# Mutating a minibinder against ATP synthase subunit delta

The binder covered a largely hydrophobic surface of bacterial ATP synthase subunit delta, made of β-strands and flanking helices, with charged residues along its rim.

Target sequence: MKEMIVKRYVKALFENFGDDRLNDFLSSLNKISSLYGMEKFKTILQSPDVEKQTKEEFVLSCVDQKDKEVVNFIKLLSSNDRLLLIPNITKELQRRVSQRDNIYEGELISDWDISKEEVKKLENGFGKKFGATVKLNVSKGDYPGIKIAIDGLGVEASFSVDRLKAQITEHILKAI

Starting binder, 63 residues: MEEIWRFLLIIQILLNLIPPSEREEFIEEELQVLEKYLRKQGFSDEEIEKIKKSLKEFFESIP

Folding the sequences together gives this model.
Amino acid sequence: MKEMIVKRYVKALFENFGDDRLNDFLSSLNKISSLYGMEKFKTILQSPDVEKQTKEEFVLSCVDQKDKEVVNFIKLLSSNDRLLLIPNITKELQRRVSQRDNIYEGELISDWDISKEEVKKLENGFGKKFGATVKLNVSKGDYPGIKIAIDGLGVEASFSVDRLKAQITEHILKAI
Amino acid sequence: MEEIWRFLLIIQILLNLIPPSEREEFIEEELQVLEKYLRKQGFSDEEIEKIKKSLKEFFESIP
Repeated sequence: MKEMIVKRYVKALFENFGDDRLNDFLSSLNKISSLYGMEKFKTILQSPDVEKQTKEEFVLSCVDQKDKEVVNFIKLLSSNDRLLLIPNITKELQRRVSQRDNIYEGELISDWDISKEEVKKLENGFGKKFGATVKLNVSKGDYPGIKIAIDGLGVEASFSVDRLKAQITEHILKAI
Repeated sequence: MEEIWRFLLIIQILLNLIPPSEREEFIEEELQVLEKYLRKQGFSDEEIEKIKKSLKEFFESIP
């Protein structure tokens, strides 16, 4: 239900705005959405003791008032009691913009310190394989090897260093 | 030595992504990089050639 409502808002944005304007819209929504990470900001918007108009004015105070299209969008969400959907709408808009631009984000998990050059090699390899631009977000994890997941390309793979060592060792022993 | 294993694992991952027609050249280029590293670590020319030959055969055997 919530997901369907969010997709309808994003579809409407795509149908009404060109690519450059959608990028500006996304930038504005990202700024607003980042404030939802603050507990006090989120608490105010969730409070039943705060009037709808007060919540609307609170969110609008974070927006450039000269950007009438963004202001009107916020007012539309407010009138439908949907200001809490802004993070979901922002995330979905980002996803659709990235898909349009053929950009896919993934995750790389390893207990190694992977250099930026090594990450770039992997990004370029996946990008060439899938005909896309791939960005890998590296995180330090408790995994002896490299795990890679790329949302939207159907990539989920684990590459164990212990398995590689065993394979190379076995290969060398057969050659002796 | 963890640097070597990280290097080799990344080669293995990239070989899964590279078209088969480009794999032989890719392997040769990466083994030349490994050779320079092994020489700096004090490996002899004979040791390096044995290692490169074994790894080349291993990586070329991957479907």

In the starting model, binder helix 1 ran across target W112, L122, I146 and F159, while helix 3 met target I168 and H171. All structures were computed, and each change in binding reflects a prediction about the interface, not a measurement. Each step mutated the template, the best binder up to that point. Mutations always refer to the binder.

## Step 1: L9F/I13T/L14I/L55R

Once L9F/I13T/L14I/L55R was introduced, the predicted interaction weakened sharply. Binder L9 and I13 had shared target I146 and F159, L14 had rested on K121 and L122, and L55 on I168. The variant could not be placed reliably, so its contacts were unknown. Adding bulk, polarity and charge to a hydrophobic face may have been too disruptive.

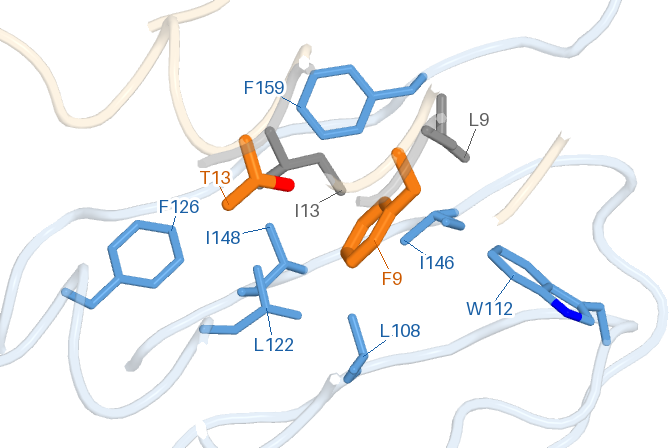
L9F and I13T near target W112, L122, I146 and F159, with old side chains gray, new ones orange and target residues blue. Throughout, dashed lines are the polar contacts of just the one model drawn; the discussion ignores those that don't recur across predictions.

## Step 2: L9A/L14H/L17I/F58Y

The sequence containing L9A/L14H/L17I/F58Y was predicted to bind more loosely. Binder H14, I17 and Y58 kept their predecessors' partners, and Y58 added a hydrogen bond to target Q167. A9, however, lost target W112, G145, I146 and F159 and only grazed V161 and L164, suggesting an underfilled pocket.

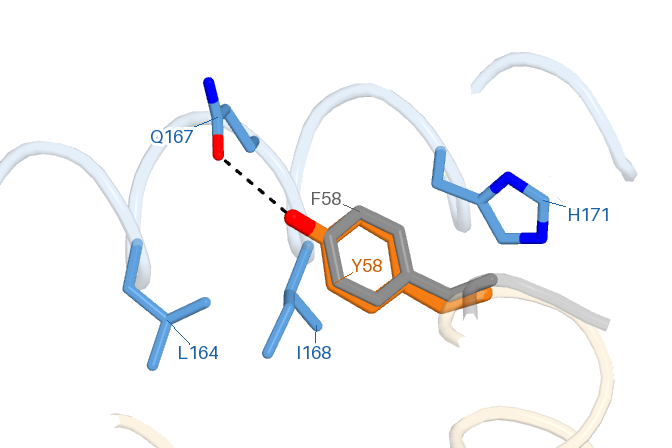
F58Y beside target L164, Q167, I168 and H171.

## Step 3: L14P/F58M

In the prediction, L14P/F58M appeared to compromise binding severely. No dependable placement emerged. Proline lacks the backbone NH that a helix needs and probably distorted helix 1, while methionine removed the ring that had lain against target L164, Q167, I168 and H171.

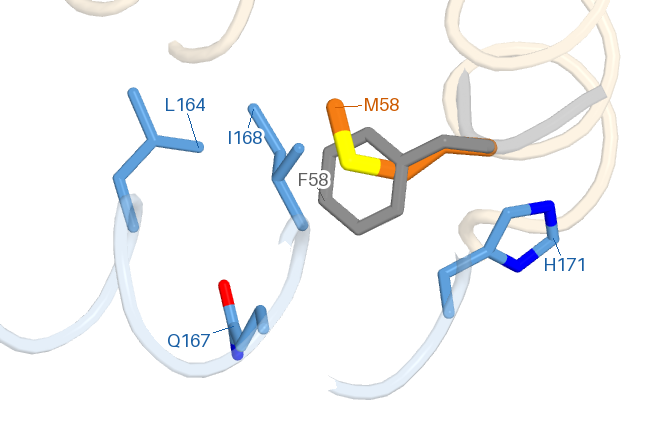
F58M, laid onto the earlier design's pose, near target L164, Q167, I168 and H171.

## Step 4: L9M/L14G/L17Y/E22A

The binder with L9M/L14G/L17Y/E22A was a weaker predicted hit than the template. Binder M9 exchanged target G145 and I146 for S160 and V161, and Y17 additionally reached L122. G14 lost its hold on target K121 and L122, and A22 gave up the salt bridge to K128. Glycine may also have loosened the helix.

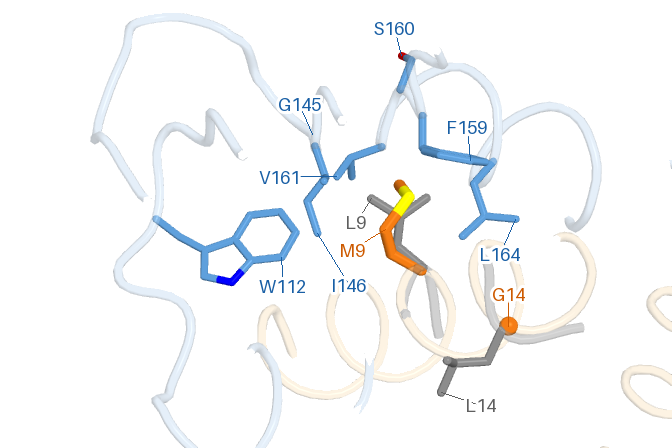
L9M and L14G, with target W112, I146, F159, V161 and L164.

## Step 5: N16L/E57S

The effect of N16L/E57S on predicted binding was favorable. Binder N16 had only brushed target K129 and F159, whereas L16 settled against the F159 ring, a natural partner for leucine. On helix 3, the short S57 hydrogen-bonded to target H171, which E57 had scarcely reached. Either could have helped, and both entered the template, although binder R6 lost its salt bridge to target E118.

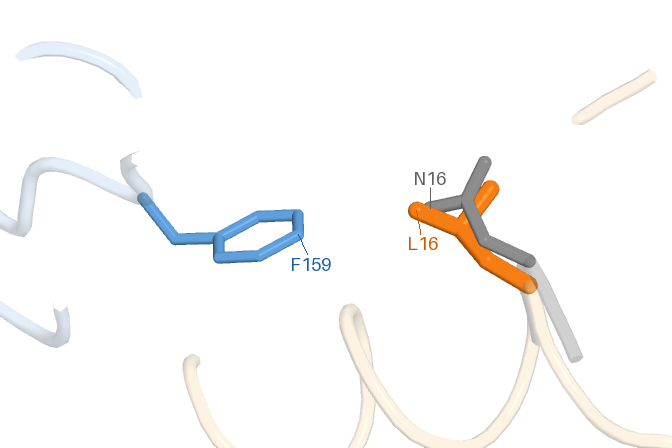
N16L beside target F159.

## Step 6: W5K/L8I/L16V/E22D

Next came W5K/L8I/L16V/E22D, which gave a far looser predicted binder. Binder W5 had spanned target V161, L164, K165 and I168; K5 held only V161 and put a positive charge near K165. The shorter V16 lost target F159, and D22 lost the K128 salt bridge. Closer contact of I8 with target L164 and I168 evidently did not compensate.

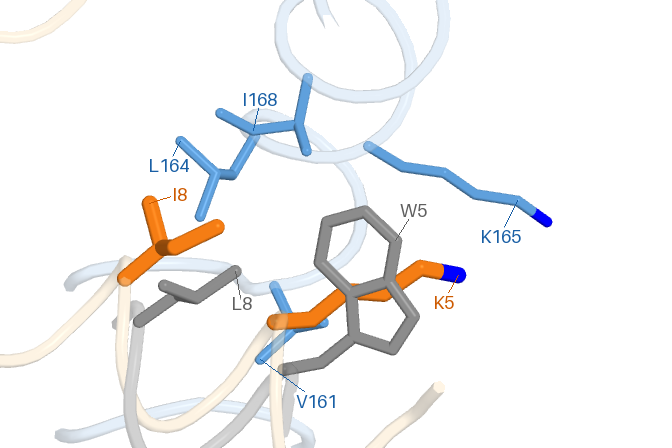
W5K and L8I near target V161, L164, K165 and I168.

## Step 7: L9V/F58H

Once L9V/F58H was introduced, the modelled interaction weakened. Binder V9 kept target I146 and L164 and gained V161, but let go of G145 and F159. H58, a smaller and more polar ring, kept the backbone hydrogen bond to target H171 but lost L164. Either loss of hydrophobic contact could have been responsible.

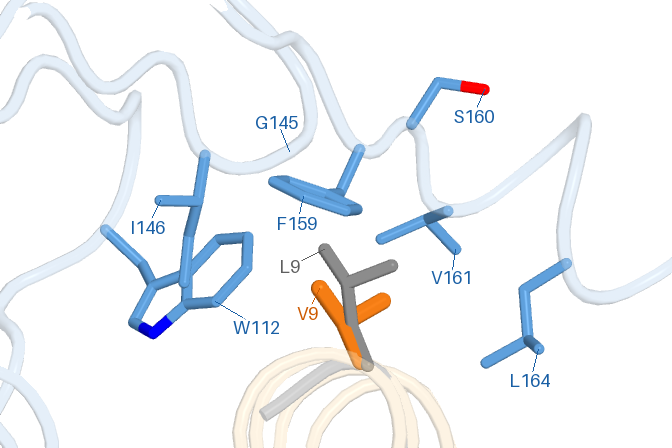
L9V among target G145, I146, F159, V161 and L164.

## Step 8: R6Q/Q12M/I13T/L14Q

The sequence containing R6Q/Q12M/I13T/L14Q was expected to bind much more loosely. Binder Q6 still lay against target W112, but M12 could not keep the hydrogen bond to Q167. T13 lost target I146, and Q14 lost L122. Two adjacent polar side chains probably suited this hydrophobic floor poorly.

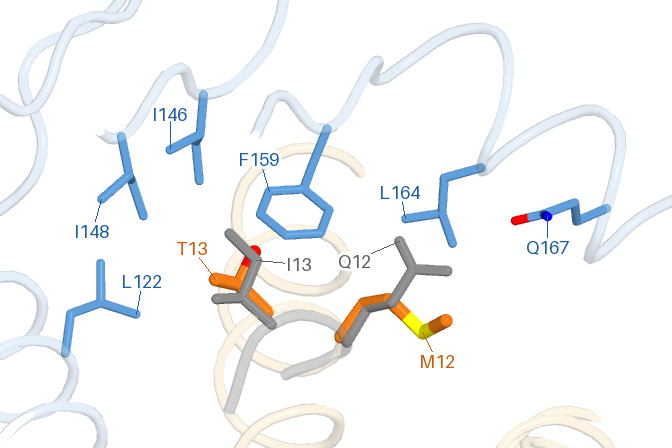
I13T and Q12M near target L122, I146, F159, L164 and Q167.

## Step 9: R6M/Q12S/I13M/L17M

By computation, R6M/Q12S/I13M/L17M appeared to compromise binding heavily. Binder M6 added target I114, and M17 kept G125, F126 and K129. But S12 lost the Q167 hydrogen bond, M13 lost target L122, and the unmutated L9 slipped off G145 and L164. Hydrophobicity alone seemed insufficient here, and shape may have mattered too.

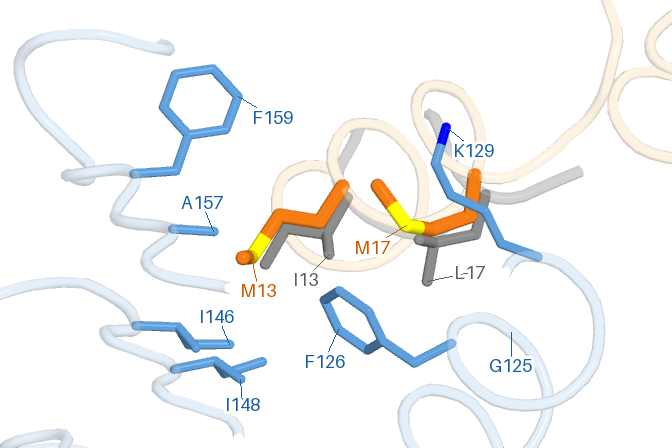
I13M and L17M near target G125, F126, K129, I146 and F159.

## Step 10: L8Y/L14F

The binder with L8Y/L14F was a far weaker predicted hit. Binder Y8 remained at the fringe of target L164 and I168, and F14 met K121 and L122 as leucine had. The salt bridge from binder E30 to target K121 disappeared, but the contacts did not explain so large a drop.

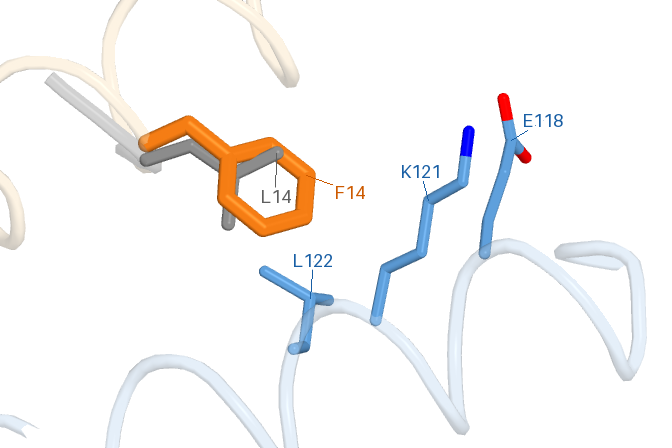
L14F beside target E118, K121 and L122.

## Step 11: E30D/F58Q

The computed effect of E30D/F58Q on binding was detrimental. The shorter binder D30 no longer bridged to target K121. Q58 kept only target H171, losing L164, Q167, I168 and the backbone hydrogen bond, and neighboring S57 lost its own hydrogen bond to H171. A flexible amide seemed a poor substitute for a ring on this helix face.

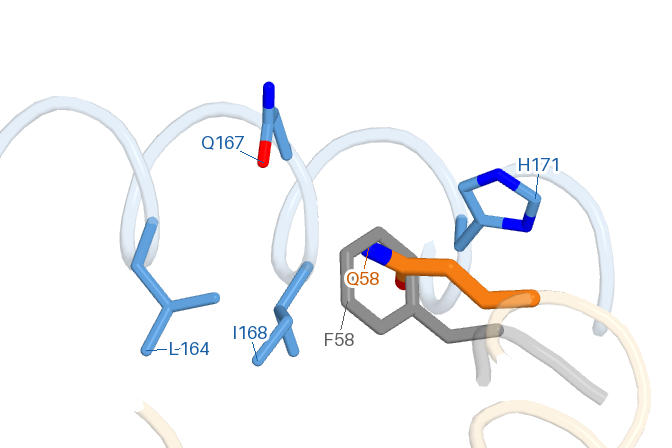
F58Q near target L164, Q167, I168 and H171.

## Step 12: L9V/L34V/Y37K/S54I

Evaluation of L9V/L34V/Y37K/S54I gave a tighter predicted binder than the template. Binder V9 traded target G145 for V161 and this time kept F159, along with I146 and L164. I54 offered target I172 a more hydrophobic partner than serine had, and I13 gained target I148. V34 and K37, on helix 2, made no lasting contact with the target.

All four mutations were carried forward, with none isolated as the cause. The result suggested that the setback in step 7 came from F58H, or that valine depended on its context. The E30 salt bridge to target K121 was lost here too, so it appeared dispensable.

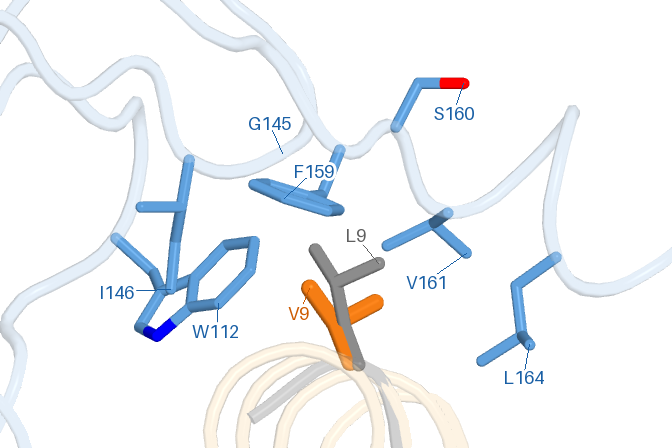
L9V surrounded by target I146, F159, V161 and L164.

## Step 13: E60M/I62L

Once E60M/I62L was introduced, the predicted interaction persisted essentially unaltered. Neither position, at the end of helix 3 and in the binder's tail, engaged the target before or after, which probably explained the indifference. The template was retained.

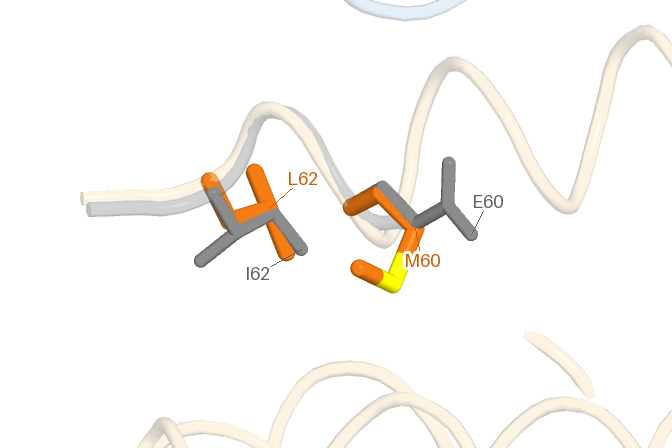
E60M and I62L, with no target residue close enough to be drawn.

## Step 14: V9L/K37Y/I54S/S57E

The sequence containing V9L/K37Y/I54S/S57E was predicted to bind more loosely. These mutations restored four starting residues. Binder L9 regained target G145 and added S160 but lost V161, while W5 lost V161 and L164 and I13 lost I148. S54 only skimmed target H171 and I172, E57 lacked the H171 hydrogen bond, and Y37 stayed clear of the target. This supported the template's four residues as a set.

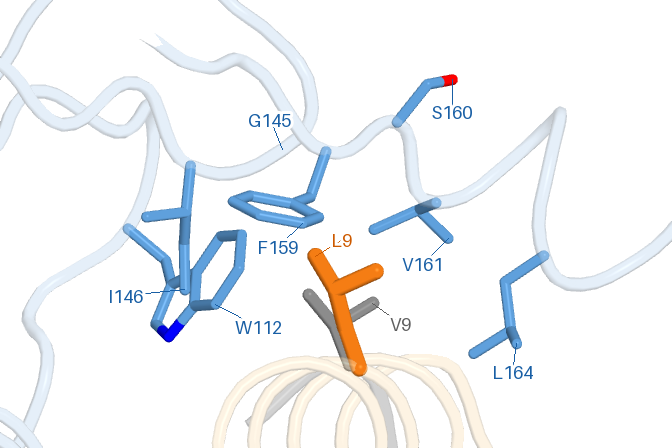
V9L among target G145, I146, F159, S160, V161 and L164.

## Step 15: E2H/R6K/L8F/F58Y

In the model, E2H/R6K/L8F/F58Y appeared to compromise binding. Binder H2 and F8 stayed peripheral, and K6 kept target W112. Y58 again hydrogen-bonded to target Q167, but lost the backbone bond to H171. Meanwhile V9 shifted from target I146 and F159 toward W112, perhaps a sign that helix 1 sat less well on the strands.

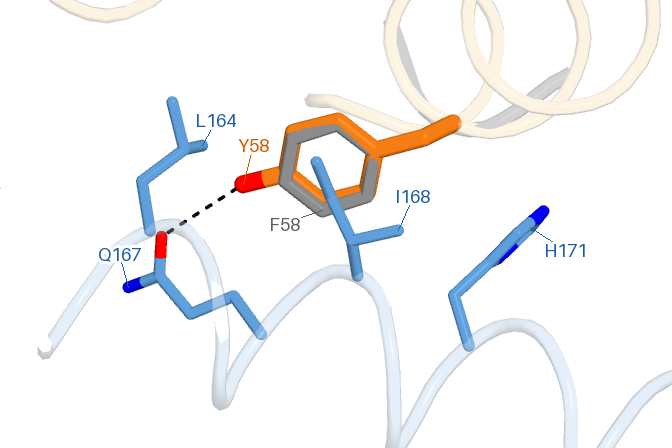
F58Y against target L164, Q167, I168 and H171.

## Step 16: F7I/L14K/L16F/F58M

The binder with F7I/L14K/L16F/F58M was a much weaker predicted hit. Binder K14 formed a salt bridge with target E118, but left L122 and sat near the like-charged K121. F16 lay against target K129 instead of F159, and I7 lost a faint contact with E118. M58 kept the phenylalanine's neighbors but not its backbone bond to H171. The new ion pair apparently could not repay these losses.

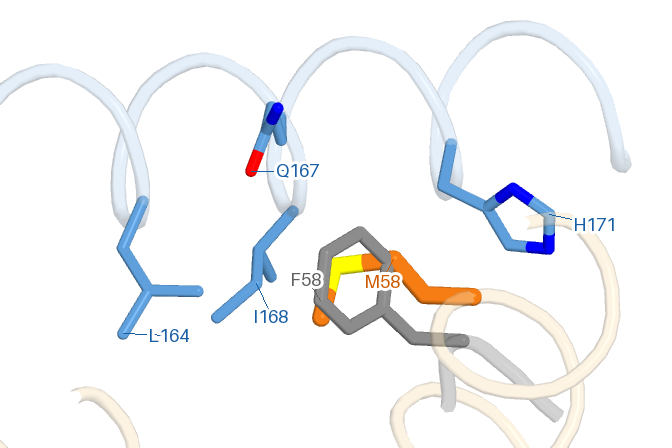
F58M near target L164, Q167, I168 and H171.

## Step 17: L8F/L55Y

The effect of L8F/L55Y on predicted binding was detrimental. Binder F8 hardly reached target L164, like the leucine before it, while Y55 made fuller contact with I168. V9 moved off target L164 and onto W112. The larger rings may have nudged the helices, though the contacts offered no clear cause.

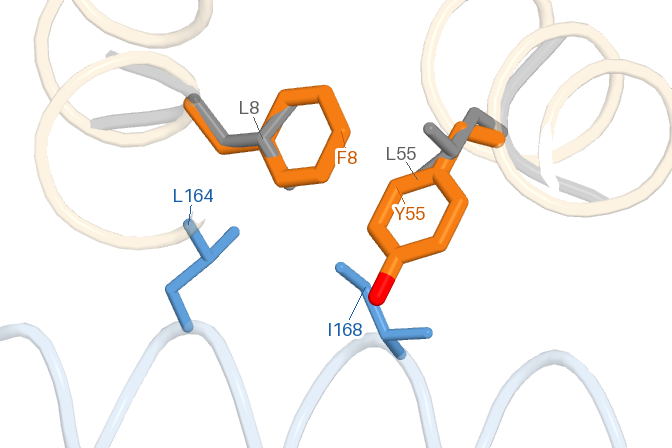
L55Y and L8F near target L164 and I168.

## Step 18: E2K/R6E/L8M/I13Y

With E2K/R6E/L8M/I13Y under evaluation, the result was a far looser predicted binder. Binder Y13 kept the isoleucine's partners, added target F126 and A157, and hydrogen-bonded to the backbone of I146 and A157. E6 still met target W112, M8 stayed marginal, and K2 lost light contacts with V161 and K165. The extra contacts did not explain the outcome; tyrosine may have crowded the site, or the two charge reversals may have been costly.

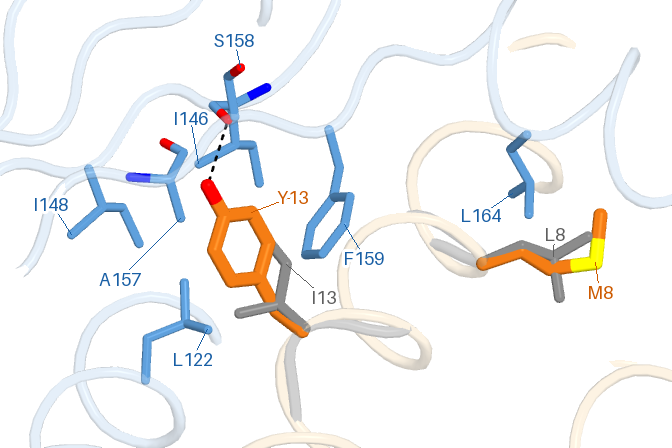
I13Y and L8M near target L122, I146, I148, A157, F159 and L164.

## The resulting design

The best design was the template from step 12, carrying L9V/N16L/L34V/Y37K/S54I/E57S. Its interface was modelled with confidence, and it was predicted to bind better than the start.

Final binder: MEEIWRFLVIIQILLLLIPPSEREEFIEEELQVVEKKLRKQGFSDEEIEKIKKILKSFFESIP

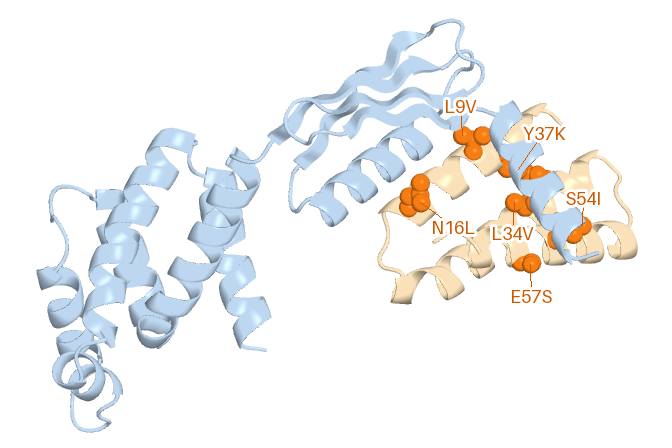
The whole final complex, with the target pale blue, the binder pale orange and side chains that differ from the start as orange spheres.

## What this target wants from a binder

The predictions favored a row of medium-sized aliphatic side chains on binder helix 1: V9 against target I146, F159, V161 and L164; I13 against L122, I146, I148 and F159; and L14 against K121 and L122. Around them, I10 met target E118 and I146, L16 met F159, and L17 met G125 and F126. Every variant that replaced I13 or L14 fared worse, though all carried other mutations, so these preferences remained inferences.

Along the target helix bearing L164 and I168, the predictions favored two aromatic anchors, binder W5 and F58. Tyrosine, histidine, methionine and glutamine at 58 appeared only in poorer designs. The best design also placed a hydrophobic I54 against target I172, and small or neutral hydrogen-bonding residues at the edge: S57 to target H171 and Q12 to Q167.

The predictions argued against proline or glycine in helix 1, polar residues at binder 13 and 14, lysine beside target K121 or K165, and aromatic rings at binder 8. Salt bridges at the rim could be lost in improving designs, and added hydrogen bonds did not rescue poorer ones. A close hydrophobic fit appeared to matter most.